# Mutating a minibinder against a Clostridium botulinum acetyltransferase

The binder covered a mixed surface on an acetyltransferase from Clostridium botulinum: strands rich in aromatic residues, hydrophobic side chains on helices, and loops carrying acidic groups.

Target sequence: MIQNGKEINVCTTRKTGLSDRKGVEIKEGDEIKYTPDIYNILDNAETYIYKVHYGIGTFDSGNYQYVGFYLEDEDGNTDGNSSILFETDLIEIIKRS

Starting minibinder, 90 residues: GELTEEQKEKVLTYLVRKYLNKAVGDVIKEAGEPYTFSQPEKLVEKAKKKLKKYYGEILGEEDFITEEALEKMAEKETERLLELMKKMLQ

The predicted pose of the binder on its target:
Amino acid sequence: MIQNGKEINVCTTRKTGLSDRKGVEIKEGDEIKYTPDIYNILDNAETYIYKVHYGIGTFDSGNYQYVGFYLEDEDGNTDGNSSILFETDLIEIIKRS
Amino acid sequence: GELTEEQKEKVLTYLVRKYLNKAVGDVIKEAGEPYTFSQPEKLVEKAKKKLKKYYGEILGEEDFITEEALEKMAEKETERLLELMKKMLQ
């Protein structure tokens, strides 16, 4: 498909239905920044980067699967991250595919 | 420094979310197959019940946490989770 004179790949991009802390809807392919509140309170907060995917995710260290949105960290690990998506008040979209 | 009341509430929110997410995982574990979020009310109700099994652990994490504050936060956070899961299903 051509858009603005450039060819792009058309794919189905699933909307999560959830919005980040700024009210922007999170979608498949987004990169998000997660900053746990407890770490900010203690002035030693770290920020974690995840990419949003759709498919078969895992809960509890890979023991149980679900169909839905899941998160990949910077090391490529998709295990155990999915509950972070429900902490929408601590999430900010930083890049869109 | 010492935690303000606002900071204490954030810590309690974090702990309740941590164990509520663990409780959701416990519900998915009992399903024994790839879980779909087609019945968020049923999932959250089961997770809320399982969350109570973790109350002792939450109360033990910080001395300032009372059972009353924990129960109030658990209600708030389970309602929040249900709302988010419903939005995901739209």

All structures and binding outcomes here were predicted by computer, and none was measured.

## Round 1: Gly25Ile

Gly25Ile gave a better predicted binder and was kept. The glycine, in binder helix 1, had only grazed target Phe59, whereas isoleucine packed against the ring, probably filling a hydrophobic gap. Binder Lys29 also gained a salt bridge to target Asp60, although binder Val24 and Tyr35 lost contacts.

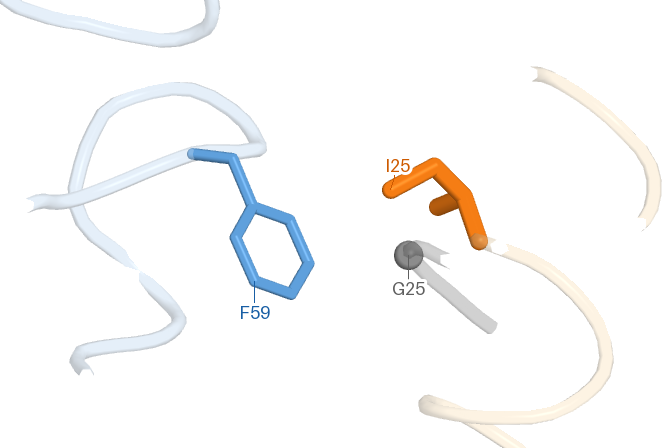
Gly25Ile beside target Phe59, with the old side chain gray, the new one orange and target residues blue. Throughout, dashed lines are the polar contacts of just the one model drawn; the description keeps to bonds found in a majority of the models.

## Round 2: Asn21Tyr

With Asn21Tyr, predicted binding improved, and the mutation was carried forward. Asparagine, in helix 1, had touched and hydrogen-bonded to target Ser83. Tyrosine lay across target Ser83, Phe86 and Glu87, hydrogen-bonding to Glu87. Its large ring and polar tip seemed to suit this border between hydrophobic and acidic surface.

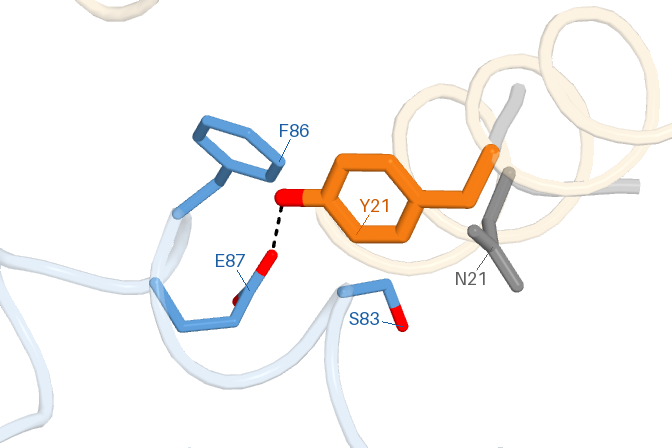
Asn21Tyr with target Ser83, Phe86 and Glu87.

## Round 3: Met88Tyr

Met88Tyr left predicted binding about the same and was not adopted. Near the binder's C-terminus, both side chains rested on target Leu18, Phe69 and Phe86. Tyrosine added a hydrogen bond to the Phe69 backbone, and binder Leu89 engaged target Thr16 and Phe69. Binder Tyr21 lost its hydrogen bond to target Glu87, perhaps offsetting those gains.

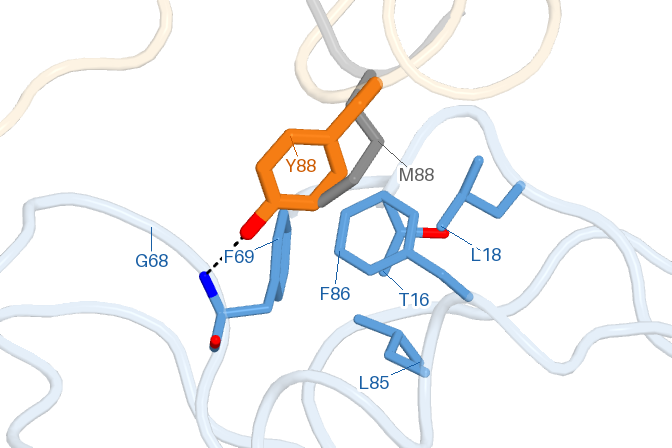
Met88Tyr among target Thr16, Leu18, Phe69 and Phe86.

## Round 4: Thr36Val

Thr36Val was about level with the best design so far, so threonine stayed. This loop residue had leaned on target Val67, while valine made no lasting contact, suggesting that the interaction contributed little.

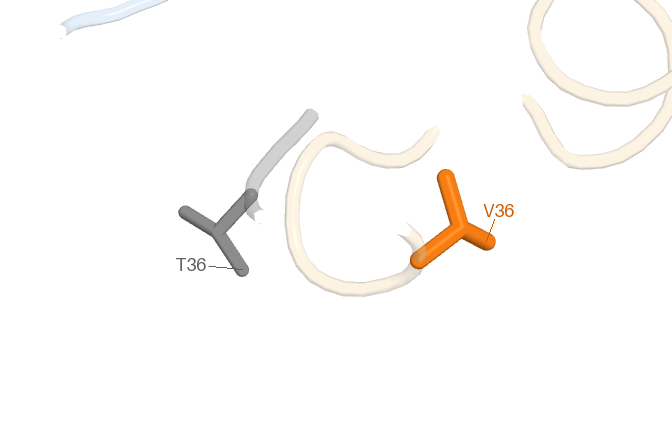
Thr36Val, with the old binder laid onto the new pose.

## Round 5: Tyr21Arg

Tyr21Arg made a poorer predicted binder and was dropped. Arginine still touched target Ser83 and formed a salt bridge with Glu87, but gave up the packing against Phe86 and Glu87. The charge pair apparently could not replace the ring's broad contact.

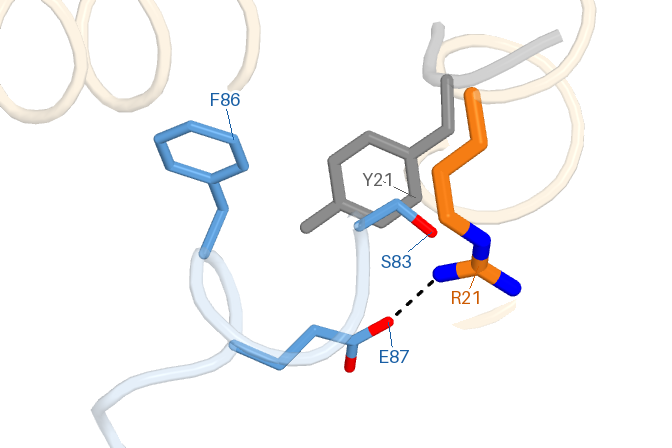
Tyr21Arg facing target Ser83, Phe86 and Glu87.

## Round 6: Ala31Ser

Ala31Ser made no appreciable difference to predicted binding and was set aside. Neither side chain at this loop position held a contact with the target, which probably left the added hydroxyl little to do.

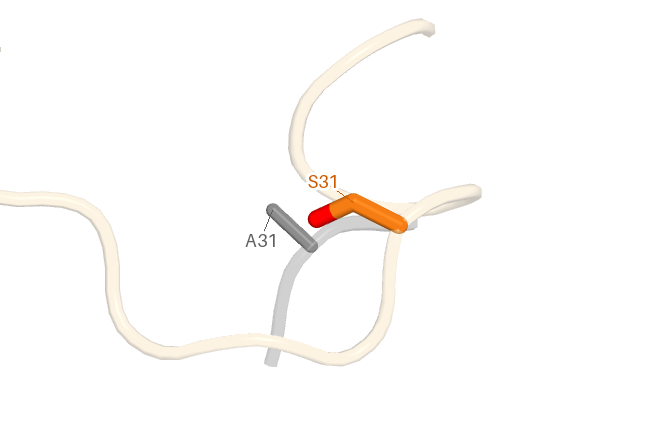
A close-up of Ala31Ser.

## Round 7: Tyr21Gln, Ile28Ala and Lys87Arg

Together, Tyr21Gln, Ile28Ala and Lys87Arg produced a poorer predicted binder, and none was kept. Glutamine reached target Ser83 but not Phe86 or Glu87. Alanine, in helix 1, still met target Phe59, and position 87 in helix 3 only skimmed target Thr16 to Leu18, as before. Losing the tyrosine ring was a plausible cause, but the effects could not be separated.

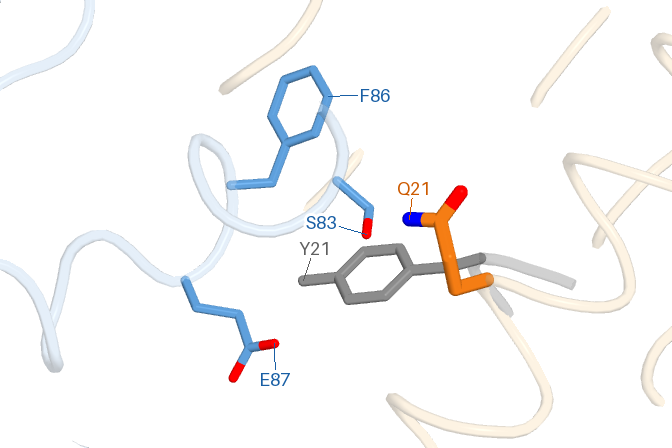
Tyr21Gln near target Ser83, Phe86 and Glu87.

## Round 8: Arg80Lys

Predicted binding fell with Arg80Lys, which was discarded. From helix 3, arginine had hydrogen-bonded to target Thr88 and the Phe86 backbone while pairing with Asp89. Lysine retained only the salt bridge. The site seemed to use the several hydrogen-bond donors of arginine's guanidinium group as well as its charge.

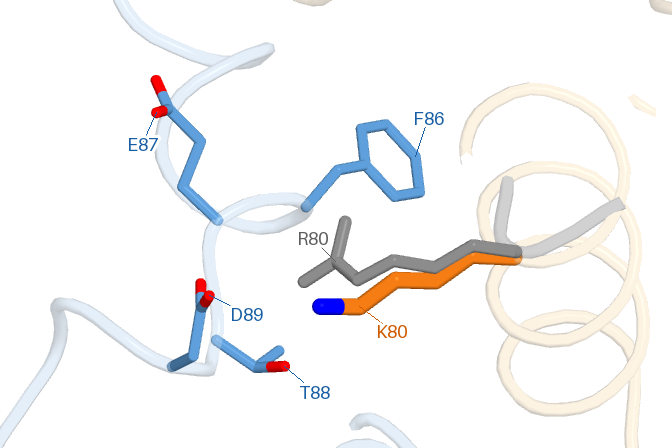
Arg80Lys alongside target Phe86, Glu87, Thr88 and Asp89.

## Round 9: Lys29Asn

Lys29Asn was a far poorer predicted binder than the best design so far and went no further. Lysine, in helix 1, had stretched along target Phe59 and Tyr64 and formed a salt bridge with Asp60. The short, neutral asparagine touched only Tyr64, so lost reach and lost charge probably both mattered.

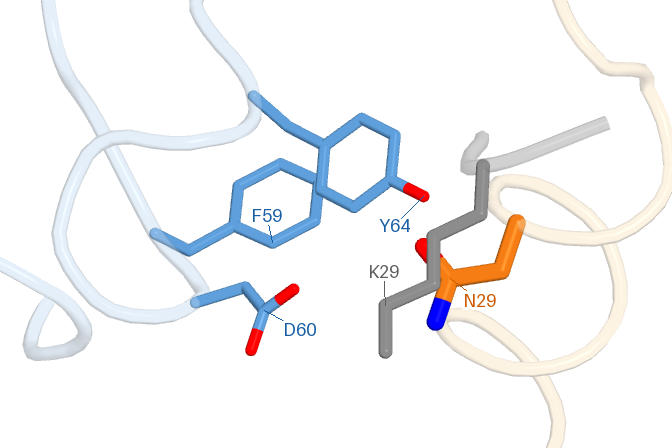
Lys29Asn with target Phe59, Asp60 and Tyr64.

## Round 10: Ile28Met, Glu33Ser and Met88Tyr

Combining Ile28Met, Glu33Ser and Met88Tyr yielded a better predicted binder, and all three entered the best design so far. Binder Met28 kept the contact with target Phe59 and extended to Tyr66. In the following binder loop, Glu33 had rested against target Tyr64, whereas serine hydrogen-bonded to target Gln65, including its backbone. Binder Tyr88 again bonded to the target's Phe69 backbone, and binder Leu89 engaged target Thr16 and Phe69.

Met88Tyr alone had changed little, so the gain presumably needed one or both of the other mutations, possibly acting together with it.

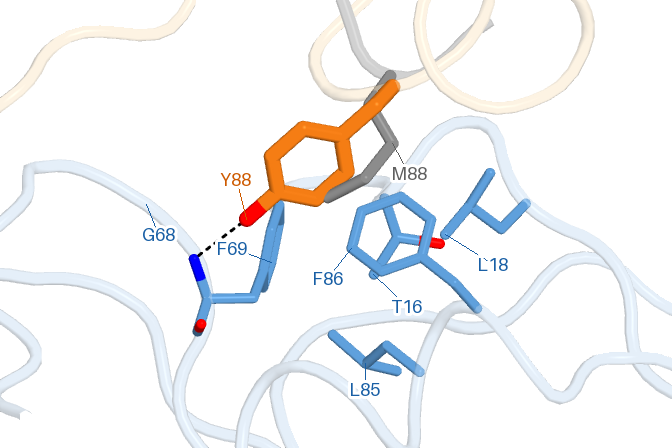
Met88Tyr beside target Thr16, Leu18, Phe69 and Phe86.

## Round 11: Arg17Lys, Tyr21Asn and Leu89Tyr

Arg17Lys, Tyr21Asn and Leu89Tyr made a much poorer predicted binder and were rejected. In helix 1, Arg17 had formed salt bridges with target Glu87 and Asp89, but lysine held only Asp89. Asparagine exchanged the contacts of binder Tyr21 for a hydrogen bond to target Ser83. Binder Tyr89 lost leucine's hold on target Thr16 and Phe69. Any of these losses could have contributed.

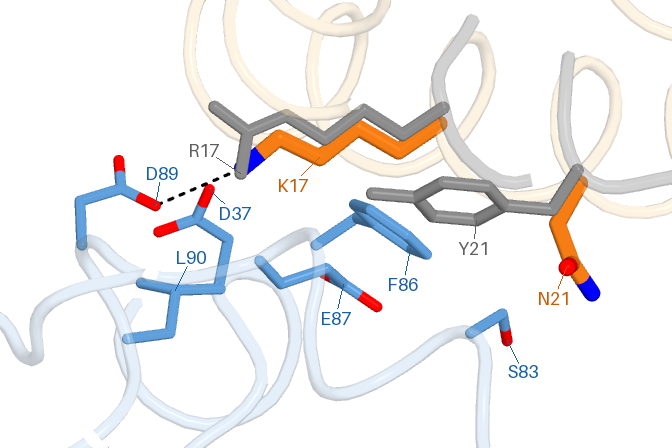
Arg17Lys and Tyr21Asn near target Ser83, Phe86, Glu87 and Asp89.

## Round 12: Leu89Glu

Leu89Glu weakened predicted binding, so leucine remained. Glutamate preserved both the backbone hydrogen bond to target Thr16 and the packing against Phe69, so its own contacts did not explain the result. A charge beside an aromatic ring may have been unfavorable, or losses at binder Tyr21, Met28 and Lys29 may have mattered.

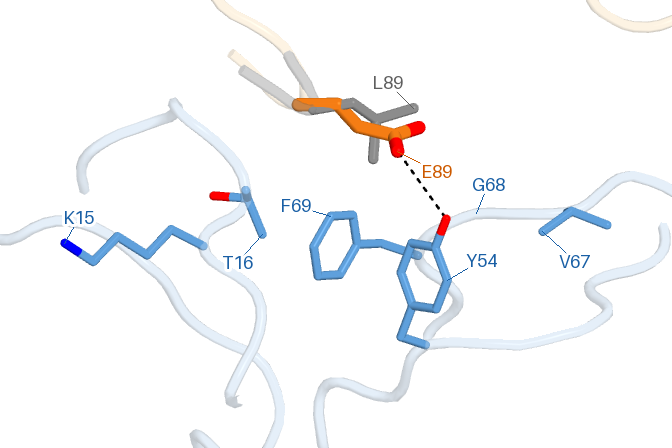
Leu89Glu among target Lys15, Thr16, Tyr54 and Phe69.

## Round 13: Pro34Val

Pro34Val gave neither a better nor a poorer predicted binder and was left out. This loop proline had touched target Gln65, Tyr66 and Val67. Valine kept the first two, suggesting that proline's rigid ring was not essential.

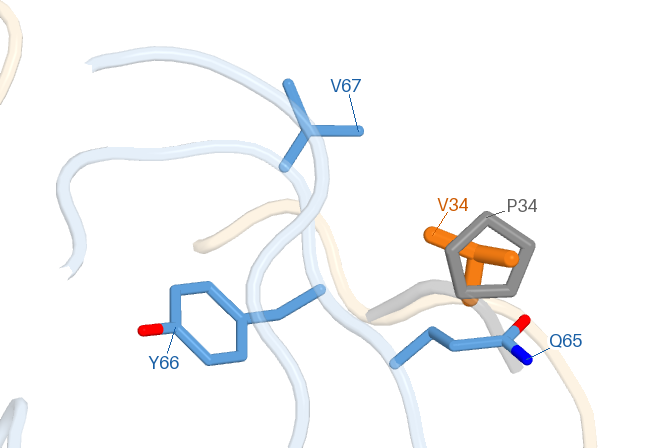
Pro34Val along target Gln65, Tyr66 and Val67.

## Round 14: Lys29Leu

A poorer predicted binder came from Lys29Leu, which was not retained. Leucine maintained packing against target Phe59 and Tyr64 but lost Asp60 and its salt bridge. Alongside the larger drop with asparagine in an earlier background, this suggested that both lysine's hydrocarbon stem and its charged tip were useful.

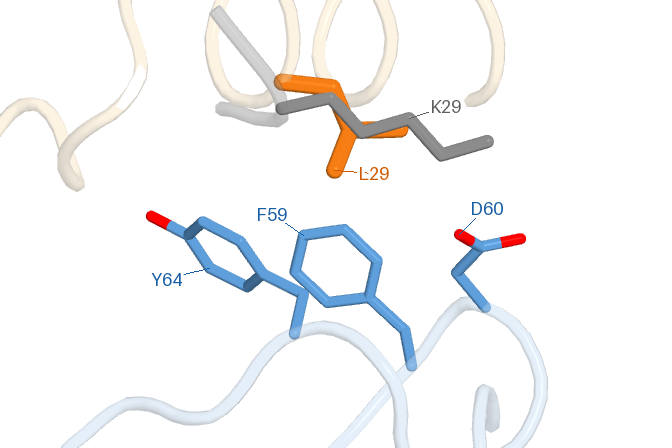
Lys29Leu facing target Phe59, Asp60 and Tyr64.

## Round 15: Tyr88Arg

Tyr88Arg sharply reduced predicted binding and was dropped. Arginine still met target Leu18 and Phe86, but lost both the packing and the backbone hydrogen bond with Phe69. Since methionine and tyrosine had fared alike, the likelier problem was a charge in this hydrophobic patch.

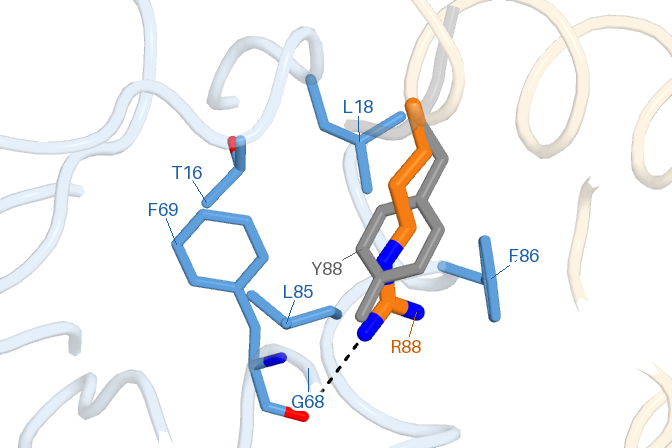
Tyr88Arg with target Leu18, Phe69 and Phe86.

## Round 16: Tyr21Arg

Tyr21Arg, now made on the updated design, was a far poorer predicted binder, and tyrosine stayed. Arginine again paired with target Glu87, but lost the packing and backbone hydrogen bond with Phe86. Binder Met28, Ser33 and Pro34 also lost contacts, which may have deepened the drop.

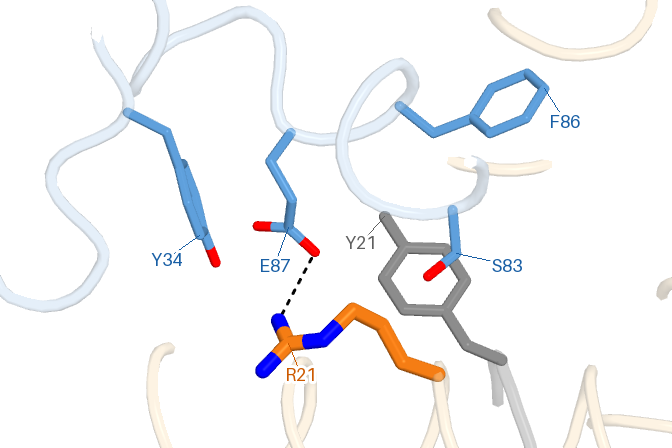
Tyr21Arg near target Tyr34, Ser83, Phe86 and Glu87.

## Round 17: Gln7Phe

Gln7Phe gave a poorer predicted binder and was not kept. Early in helix 1, both side chains touched target Ile41, so the ring gained no new partner. Binder Met28 lost target Tyr66, and binder Ser33 and Tyr35 lost hydrogen bonds to the target's Gln65 backbone. The local contacts did not explain these distant changes.

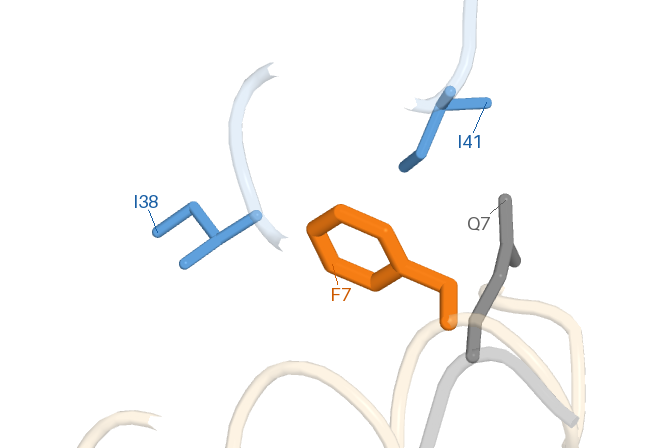
Gln7Phe beside target Ile38 and Ile41.

## Final design: Asn21Tyr, Gly25Ile, Ile28Met, Glu33Ser and Met88Tyr

The best design overall came from round 10. It was a far better predicted binder than the start, and its interface was modelled with confidence.

Final sequence: GELTEEQKEKVLTYLVRKYLYKAVIDVMKEAGSPYTFSQPEKLVEKAKKKLKKYYGEILGEEDFITEEALEKMAEKETERLLELMKKYLQ

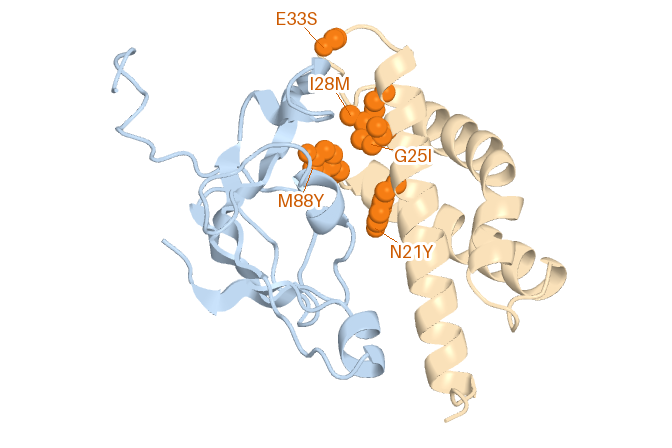
The final complex, with the target pale blue, the binder pale orange and side chains that differ from the start as orange spheres.

## What the target wanted from a binder

The predictions favored covering the target's aromatic residues. Around target Phe86, that meant tyrosine at binder position 21 and a large uncharged side chain, tyrosine or methionine, at 88. Binder Leu81, Leu84 and Met85 also packed there but were never varied. Target Phe59 suited hydrophobic side chains at binder positions 25 and 28, though Met28 was favored only in combination with Ser33 and Tyr88. Binder Ser33 and the untested Tyr35 hydrogen-bonded to the neighboring target strand.

Positive charges were favored where they met acidic residues and made further contacts: binder Lys29 at target Asp60, binder Arg80 at target Asp89 and, less certainly, binder Arg17 at target Glu87 and Asp89. Binder loop positions 31, 34 and 36 tolerated the modest changes tried. The predictions argued against arginine at binder positions 21 and 88, neutral replacements at 29, lysine at 80, glutamate at 89 and phenylalanine at 7.